# Reviewing an antibody Fv against an iron-sulfur cluster assembly accessory protein

The surface covered by the binder combined strands bearing hydrophobic side chains, a short stretch of helix, a glycine-rich loop and loops with several charged residues. It belonged to a bacterial iron-sulfur cluster assembly accessory protein. Every structure and outcome here was computed, and none came from a measurement.

Target sequence: MLEITEKASEMVKDFLKDRDDIQAIRIMLSQGGCSGPALGMAVDEPHDNDQEFDDRGVKFVVEKSLYERAKPIKVDYVNSEMGSGFDITSNLPVQPSSCCSSCSC

Starting Fv: VH: QVELVQSGAEVKKPGESLKISCKGSGYTFTNYSIGWVRQAPGKGLEWMGIIAPGAGDTRYSPSFQGQVTISADKSISTAYLQWSSLKASDTAMYYCARGYYSFLFSPPDYWGQGTLVTVSS VL: DIALTQPASVSGSPGQSITISCTGTSSGSGGLRPVSWYQQHPGKAPKLMIYESKKRPSGVSNRFSGSKSGNTASLTISGLQAEDEADYYCSSLDYGNFGLVFGGGTKLTVL

Predicted structure:
């Protein structure tokens, strides 16, 4: 299951409003974060190996093997005095980090 | 007009620390990501990592994880690249570049002028 | 996990058209993701010339065009001019880095 919050959907659509030929938004995994493995989004084309979702007229894709490991996935947009941005949560394991030089808070 | 202005050239010795800066103007700083790219003399471009200043989240390429610190101070619209102990192999040109929206990657559209870092004994 | 391979150099005469290739070699599933092309003159920052494989940013000459088919992207420069002499880099999304992988670069010489 992929959930896109109303606020996140609005922010993605704001990104897309001037871009007429975007085929999909890919949800993907990075292996190298200070906070451990993390999901992100990028413009991409659908591939045969993708699980596809239509949310409020926007196509989202996730590679099937990643989706099976990460589901359920939730994409939110967080707005606070400490900062704002997309927040993507999933069923992927979270590991304690000992990386002190890469953390900024 | 969008502009990224980087700090000036640095000449350092091995083992010294260094923090270089990239100041963004002409746009809402917290709505975009800042990436760092290294170019060793006579070599190609290497992606180092990225920060989403709005959320404060940073991500590093595997080659640079644990080697540098990427940070930002959103109150002055500035991103930083920092070494705790420089090596001669850190001699390179370093560029900052603006991405699109936090965690919605797109190709960098604006680049800073570059900061030349020279590390020699 | 993806590597991008470019020829080390290409050359052409003023007024000719040339094409620089960019081939993905270690893609996971599917073909090459949308590609960007950067021009870099000596001592200068890279400049975005093509994004999403075929789109030009505002201010980039229509002599520059891009295409992608399967695992190969191409940058075509028509009507070559002396000022086109530069290094050209392709780039694409790298899942593992939350960023870009760059090709090794192609030096364009205008003879």

Binder residues carry the prefix H: for the heavy chain or L: for the light chain, and residues without a prefix belong to the target. Numbering is sequential along each chain and follows no antibody scheme. Each mutant was made from the baseline, the best design up to that point.

## 1. P to L at position L:34

L:P34 sat in CDR-L1, and its contacts were unknown because the starting design could not be placed reliably on the target. Compared with that baseline, the mutant was predicted to bind tighter, and it became the new baseline.

The leucine rested against V43, D44 and E45, where a target strand ran into a loop. Its branched hydrophobic side chain probably supplied a snug anchor, although removing proline may also have relaxed the binder loop.

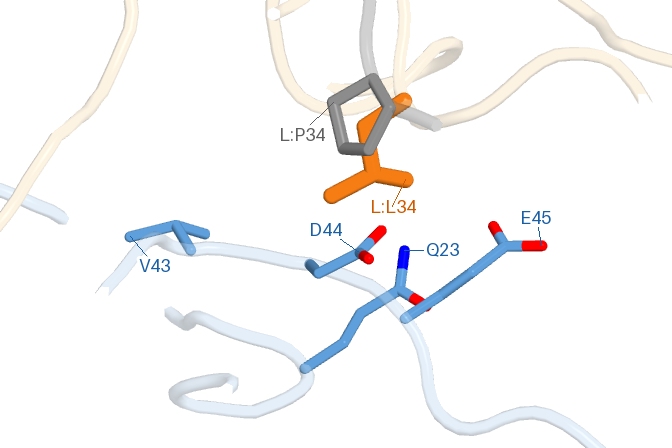
P to L at position L:34 near Q23, V43, D44 and E45, with the old side chain gray, the new one orange and target residues blue. Dashes in these pictures mark polar contacts in a single prediction; a bond that most other predictions lack is treated as absent in the text.

## 2. L to I at position L:32

L:L32, also in CDR-L1, had no lasting contact with the target. Isoleucine there was expected to leave affinity about the same, and the baseline stood.

The binder shifted its position, but the isoleucine found no stable partner either. Side-chain branching probably mattered little at a site outside the contact surface.

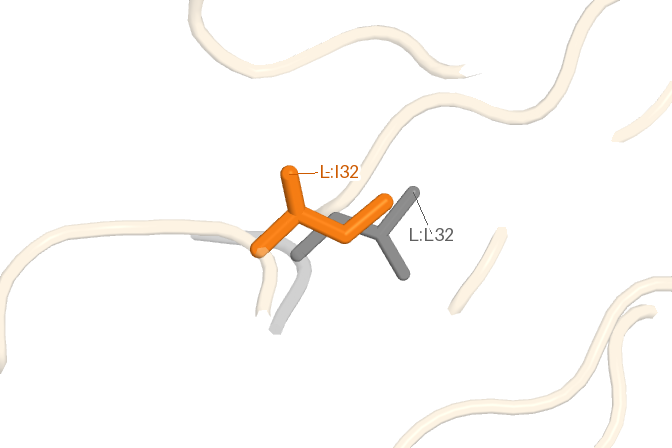
L to I at position L:32, with no target residue near enough to draw.

## 3. L to K at position L:34

L:L34 lay against V43, D44 and E45. Set against the baseline, the lysine mutant lost by a wide margin on predicted binding and was dropped.

No reliable bound arrangement emerged. Lysine might have seemed a good partner for the acidic D44 and E45, but the site apparently preferred compact hydrophobic packing. Burying a charge is costly unless an opposite charge is well placed to meet it.

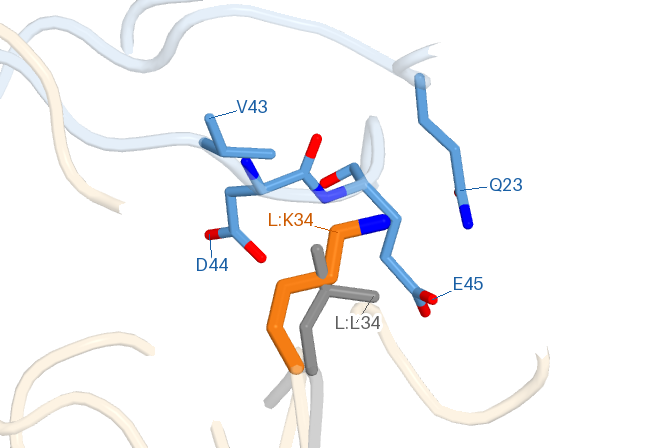
L to K at position L:34, overlaid on the earlier design's pose beside Q23, V43, D44 and E45.

## 4. Y to N at position H:101

In CDR-H3, H:Y101 touched F15, G85 and F86 and formed hydrogen bonds with S84 and the backbone of S84 and G85. With the baseline as reference, predicted binding came out roughly equivalent, and tyrosine stayed.

Asparagine kept only the F15 contact, while the binder moved and H:R59 gained a hydrogen bond to S30. That rearrangement may have offset the loss of the ring.

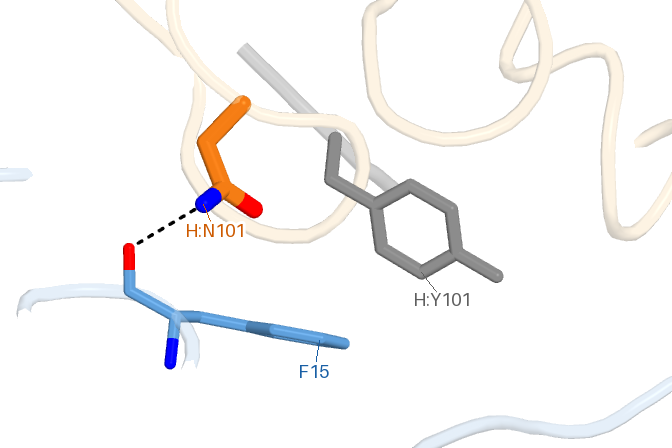
Y to N at position H:101 beside F15, with the old binder overlaid on the new pose.

## 5. L to W at position L:34

This mutation again replaced the leucine that met V43, D44 and E45. The target was predicted to associate less readily with the mutant than with the baseline, so leucine remained.

The complex could no longer be modelled with confidence. Tryptophan was probably too bulky, and together with proline and lysine it suggested that size and shape mattered here alongside hydrophobicity.

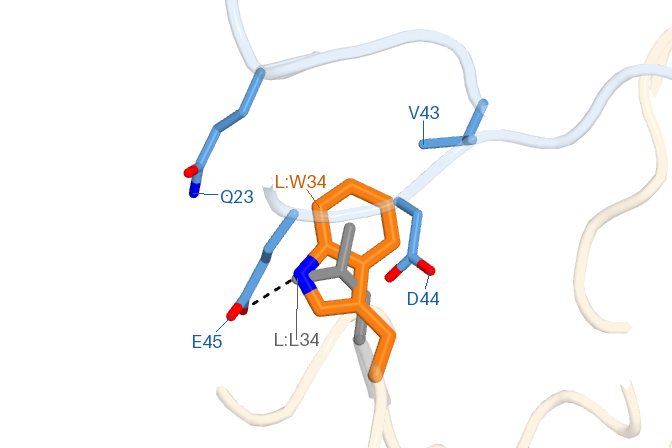
L to W at position L:34, shown with Q23, V43, D44 and E45.

## 6. K to R at position L:55

L:K55 in CDR-L2 only grazed D21 and I22. The mutation greatly improved predicted binding and was carried forward.

Arginine formed salt bridges with D20 and D21 and lay against R19 despite their like charges. Its broad, flat guanidinium group probably spanned the acidic pair better than lysine's amine could. The binder also repositioned, so that H:N31 hydrogen-bonded to the S84 backbone, H:D57 hydrogen-bonded to S35, and H:Y101 reached M11. Some of the benefit may therefore have arisen far from the mutation.

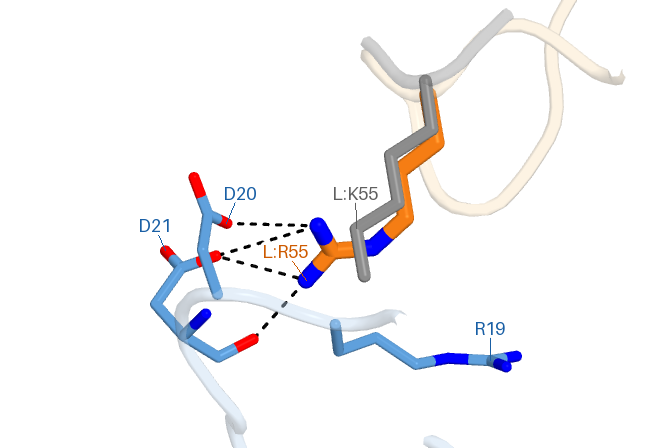
K to R at position L:55 near R19, D20 and D21, with the old binder overlaid on the new pose.

## 7. E to R at position L:52

L:E52 in CDR-L2 made a salt bridge with R19 and touched V43. Relative to the baseline, the mutant was predicted to bind far more weakly, and it was discarded.

The arginine turned to D21 and I22, forming a salt bridge with the aspartate, and the binder shifted. CDR-H3 gained hydrophobic contacts, but heavy-chain hydrogen bonds to S84, S35 and G36 disappeared. The glutamate had probably helped hold the binder in register while balancing the positive charge of R19 near L:R55.

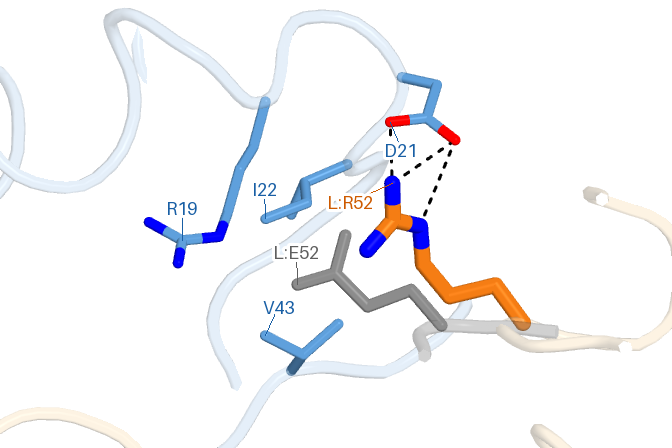
E to R at position L:52, shown with R19, D21, I22 and V43.

## 8. Y to R at position H:101, F to Y at H:103 and R to G at L:33

H:Y101 touched M11 and F86 and hydrogen-bonded to D14, while H:F103 paired backbone to backbone with M41. In CDR-L1, L:R33 made a salt bridge with D44 and a hydrogen bond with H47, close to the like-charged R26. Together the mutations were expected to lower affinity sharply, and the baseline was kept.

H:R101 hydrogen-bonded to Y77, and H:Y103 kept the backbone bond and reached F86. L:G33 merely brushed D44, E45 and H47. New light-chain contacts with A42, N49 and E63 accompanied the loss of heavy-chain hydrogen bonds to S84, S35 and G36. Losing the D44 salt bridge was a plausible cause, though no mutation was isolated.

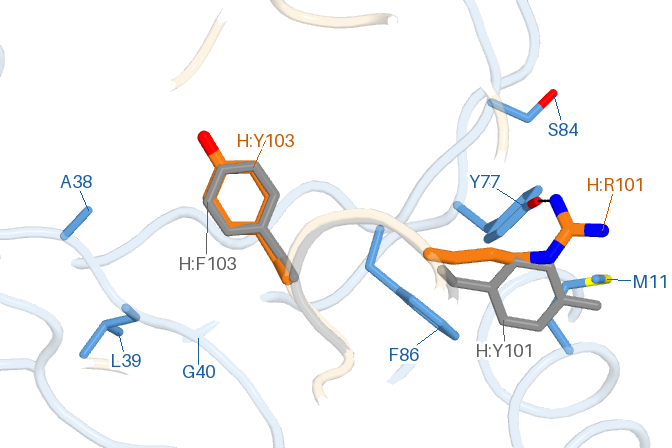
F to Y at position H:103 and Y to R at H:101, shown with M11, A38, L39, G40, Y77, S84 and F86.

## 9. R to L at position L:55

L:R55 bridged D20 and D21 and leaned on R19. Against the baseline, leucine was predicted to lose heavily on binding, so arginine stayed.

Leucine made only a glancing contact with R19 and could form no salt bridge. Since lysine had also fared much worse than arginine, the site appeared to need arginine's reach and geometry as well as its charge.

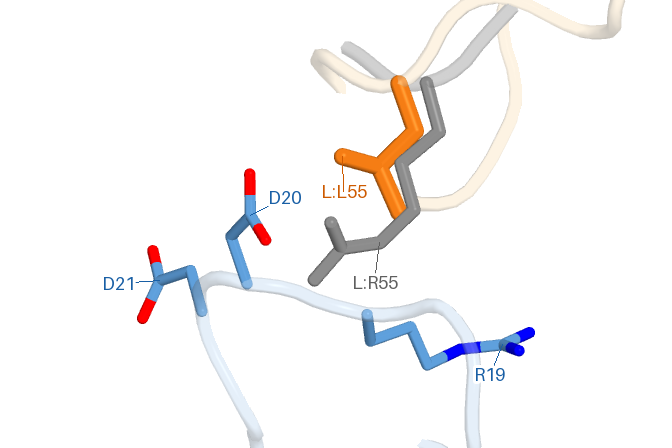
R to L at position L:55, shown with R19, D20 and D21.

## 10. G to E at position L:31, R to G at L:33 and G to S at L:96

L:G31 in CDR-L1 had no stable contact, L:R33 engaged D44 and H47, and the backbone of L:G96 in CDR-L3 hydrogen-bonded to S30. The binding prediction came out worse than for the baseline, and the mutant was set aside.

L:E31 rested on H47, but L:G33 scarcely reached D44, and L:S96 lost the S30 bond and only skimmed Q31. Elsewhere, packing was gained at F86, H47 and M41, while an A38 contact and the H:N31 bond to S84 were lost. As in mutant 8, removing L:R33 may have contributed, but the accompanying mutations prevented a firm assignment.

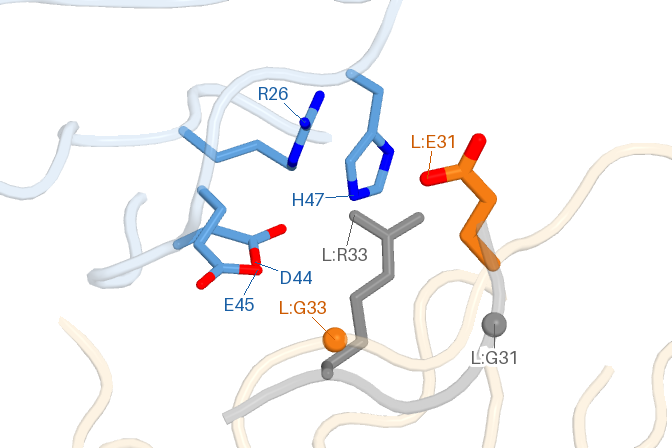
R to G at position L:33 and G to E at L:31, shown with R26, D44, E45 and H47.

## 11. G to Q at position L:96

L:G96 held S30 through a backbone hydrogen bond. The glutamine mutant was modelled to associate with the target about as readily as the baseline did, and it was not adopted.

The bond survived, and H:R59 gained a contact with G32. The interaction apparently did not require glycine, probably because it used the main chain, although it had vanished in the serine-containing combination.

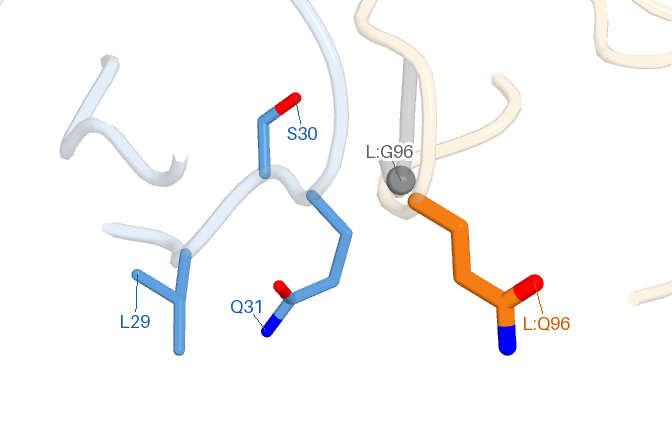
G to Q at position L:96, shown with L29, S30 and Q31.

## 12. T to A at position H:58

The backbone of H:T58 in CDR-H2 hydrogen-bonded to S35 in the glycine-rich loop. The mutation weakened predicted binding, and threonine was retained.

Alanine had no persistent contact with the target. Threonine's beta-branched side chain favors extended conformations, so it may have held this part of CDR-H2 in a shape suited to the target loop.

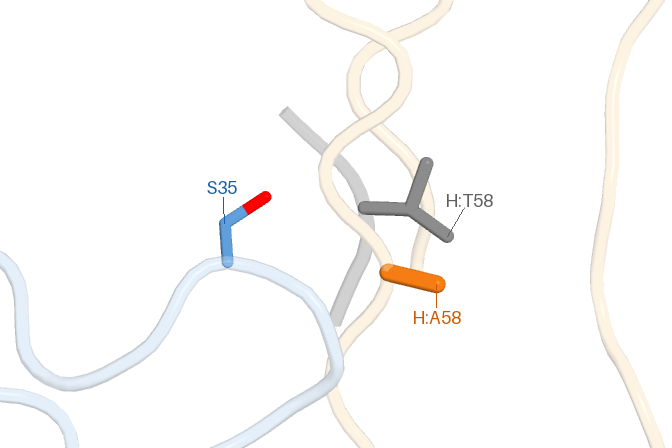
T to A at position H:58, shown with S35.

## 13. Y to R at position H:101, F to Y at H:103 and F to I at H:105

H:Y101 contacted M11, D14 and F86, while H:F103 and H:F105 each paired with the M41 backbone. Compared with the baseline, this CDR-H3 mutant was predicted to bind tighter, and all three mutations were carried forward.

H:R101 hydrogen-bonded to Y77 and lay against F86. The backbone pairing with M41 persisted, H:I105 added packing against M28, and H:N31 settled against S84. Mutant 8 had shared the first two mutations, so the contrast pointed to gaining H:I105, keeping L:R33, or both. Isoleucine may have fitted the flexible, hydrophobic M28 well, but it was not tested alone.

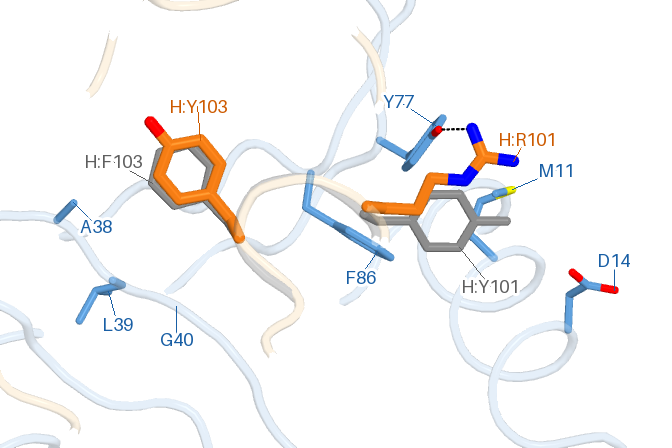
F to Y at position H:103 and Y to R at H:101, shown with M11, D14, A38, L39, G40, Y77 and F86.

## 14. G to Y at position L:30

L:G30 in CDR-L1 made only faint contact with H47. Against the baseline, tyrosine was predicted to roughly tie on binding, and glycine stayed.

The ring lay against H47, N49 and E63, with a hydrogen bond to E63, and H:R101 gained packing against M11 and Y77. These added contacts did not explain the tie. The cost of ordering a large side chain may have cancelled their value.

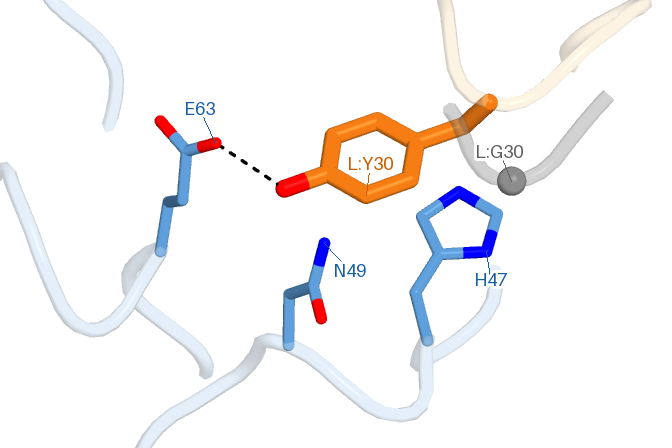
G to Y at position L:30, shown with H47, N49 and E63.

## 15. L to I at position H:104

H:L104 in CDR-H3 nestled among F15, M41 and F86. With the baseline as reference, computed binding was worse, so leucine was kept.

Isoleucine touched the same hydrophobic residues, but H:N31 and H:D57 lost their packing against S84 and S35, and H:R101 lost its hydrogen bond to Y77. Moving the branch closer to the backbone probably changed how the loop seated and disturbed the surrounding contacts.

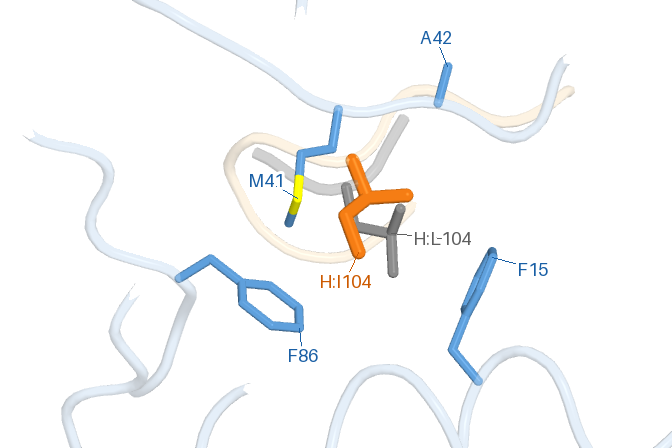
L to I at position H:104, shown with F15, M41, A42 and F86.

## 16. Y to F at position H:103

H:Y103 met the target through its backbone bond to M41. With phenylalanine restored, the binder was expected to associate about as readily as the baseline, which remained unchanged.

Phenylalanine kept that bond and touched F86. H:T58 gained a bond to S35 and H:R101 gained packing, while H:R59 lost bonds to the S30 and G32 backbone. The hydroxyl thus seemed dispensable and was unlikely to have driven the gain in mutant 13.

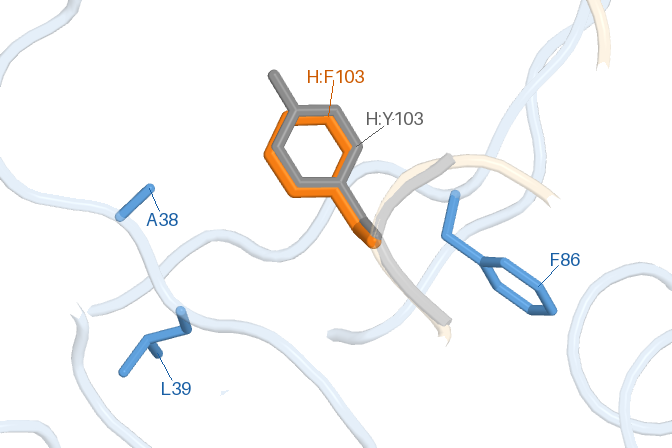
Y to F at position H:103, shown with A38, L39 and F86.

## 17. S to A at position H:102

H:S102 in CDR-H3 only brushed F86. The mutation had no appreciable effect on predicted binding and was not carried forward.

Alanine formed a backbone-to-backbone hydrogen bond with F86, and H:Y103 also reached that residue. Neither contact brought a clear benefit, and the serine hydroxyl apparently contributed little.

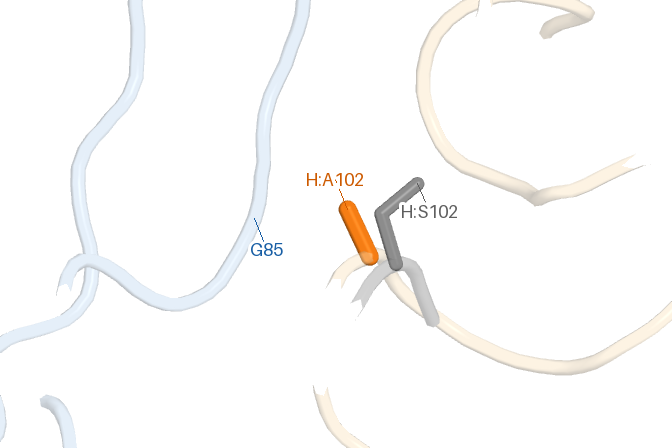
S to A at position H:102, shown with G85.

## 18. S to F at position H:102

The same serine, lightly touching F86, was exchanged for an aromatic residue. Mutant and baseline were predicted to bind about equally, and serine remained.

Phenylalanine found no steady partner, while H:Y103 gained contact with F86 and L:F98 lost contact with L39. The tolerance of serine, alanine and phenylalanine suggested that this side chain pointed away from the interface.

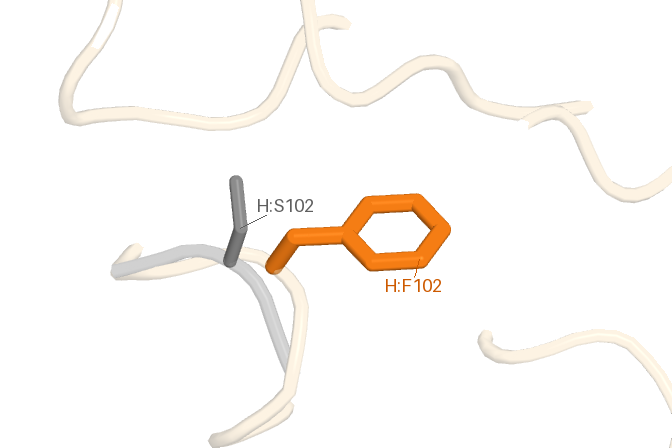
S to F at position H:102, with no target residue near enough to draw.

## The resulting design and what the target favored

The best design was mutant 13, which was predicted to bind far better than the start and had a confidently modelled interface. It carried P to L at position L:34, K to R at L:55, Y to R at H:101, F to Y at H:103 and F to I at H:105.

Final Fv: VH: QVELVQSGAEVKKPGESLKISCKGSGYTFTNYSIGWVRQAPGKGLEWMGIIAPGAGDTRYSPSFQGQVTISADKSISTAYLQWSSLKASDTAMYYCARGYRSYLISPPDYWGQGTLVTVSS VL: DIALTQPASVSGSPGQSITISCTGTSSGSGGLRLVSWYQQHPGKAPKLMIYESKRRPSGVSNRFSGSKSGNTASLTISGLQAEDEADYYCSSLDYGNFGLVFGGGTKLTVL

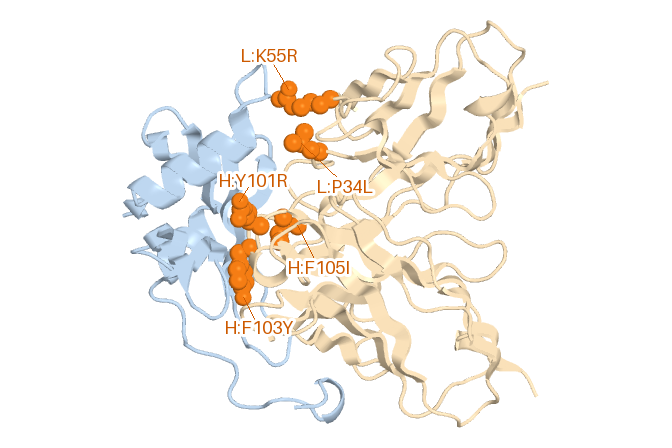
The whole final complex, with the target pale blue, the binder pale orange and side chains that differ from the start as orange spheres.

The predictions favored a hydrophobic center bordered by matched charges. In CDR-H3, leucine suited the F15, M41 and F86 patch at H:104, while H:103 and H:105 paired with the M41 backbone. Either phenylalanine or tyrosine served at H:103, and arginine at H:101 and isoleucine at H:105 were supported only in combination. H:Y100 and H:S106 covered F15, L:Y95 and L:F98 covered the area around M28, and H:D57 and H:R59 hydrogen-bonded to the glycine-rich loop, although none of these was varied.

On the light chain, the predictions most clearly favored leucine at L:34 beside V43, glutamate at L:52 opposite R19, and arginine at L:55 across D20 and D21. They also favored keeping H:T58 and, less certainly, L:R33. Single mutations at L:30, L:32, L:96 and H:102 made little difference, even when they added contacts. The choices to avoid, by these predictions, were proline, lysine or tryptophan at L:34, charge reversal at L:52, lysine or leucine at L:55, alanine at H:58 and isoleucine at H:104.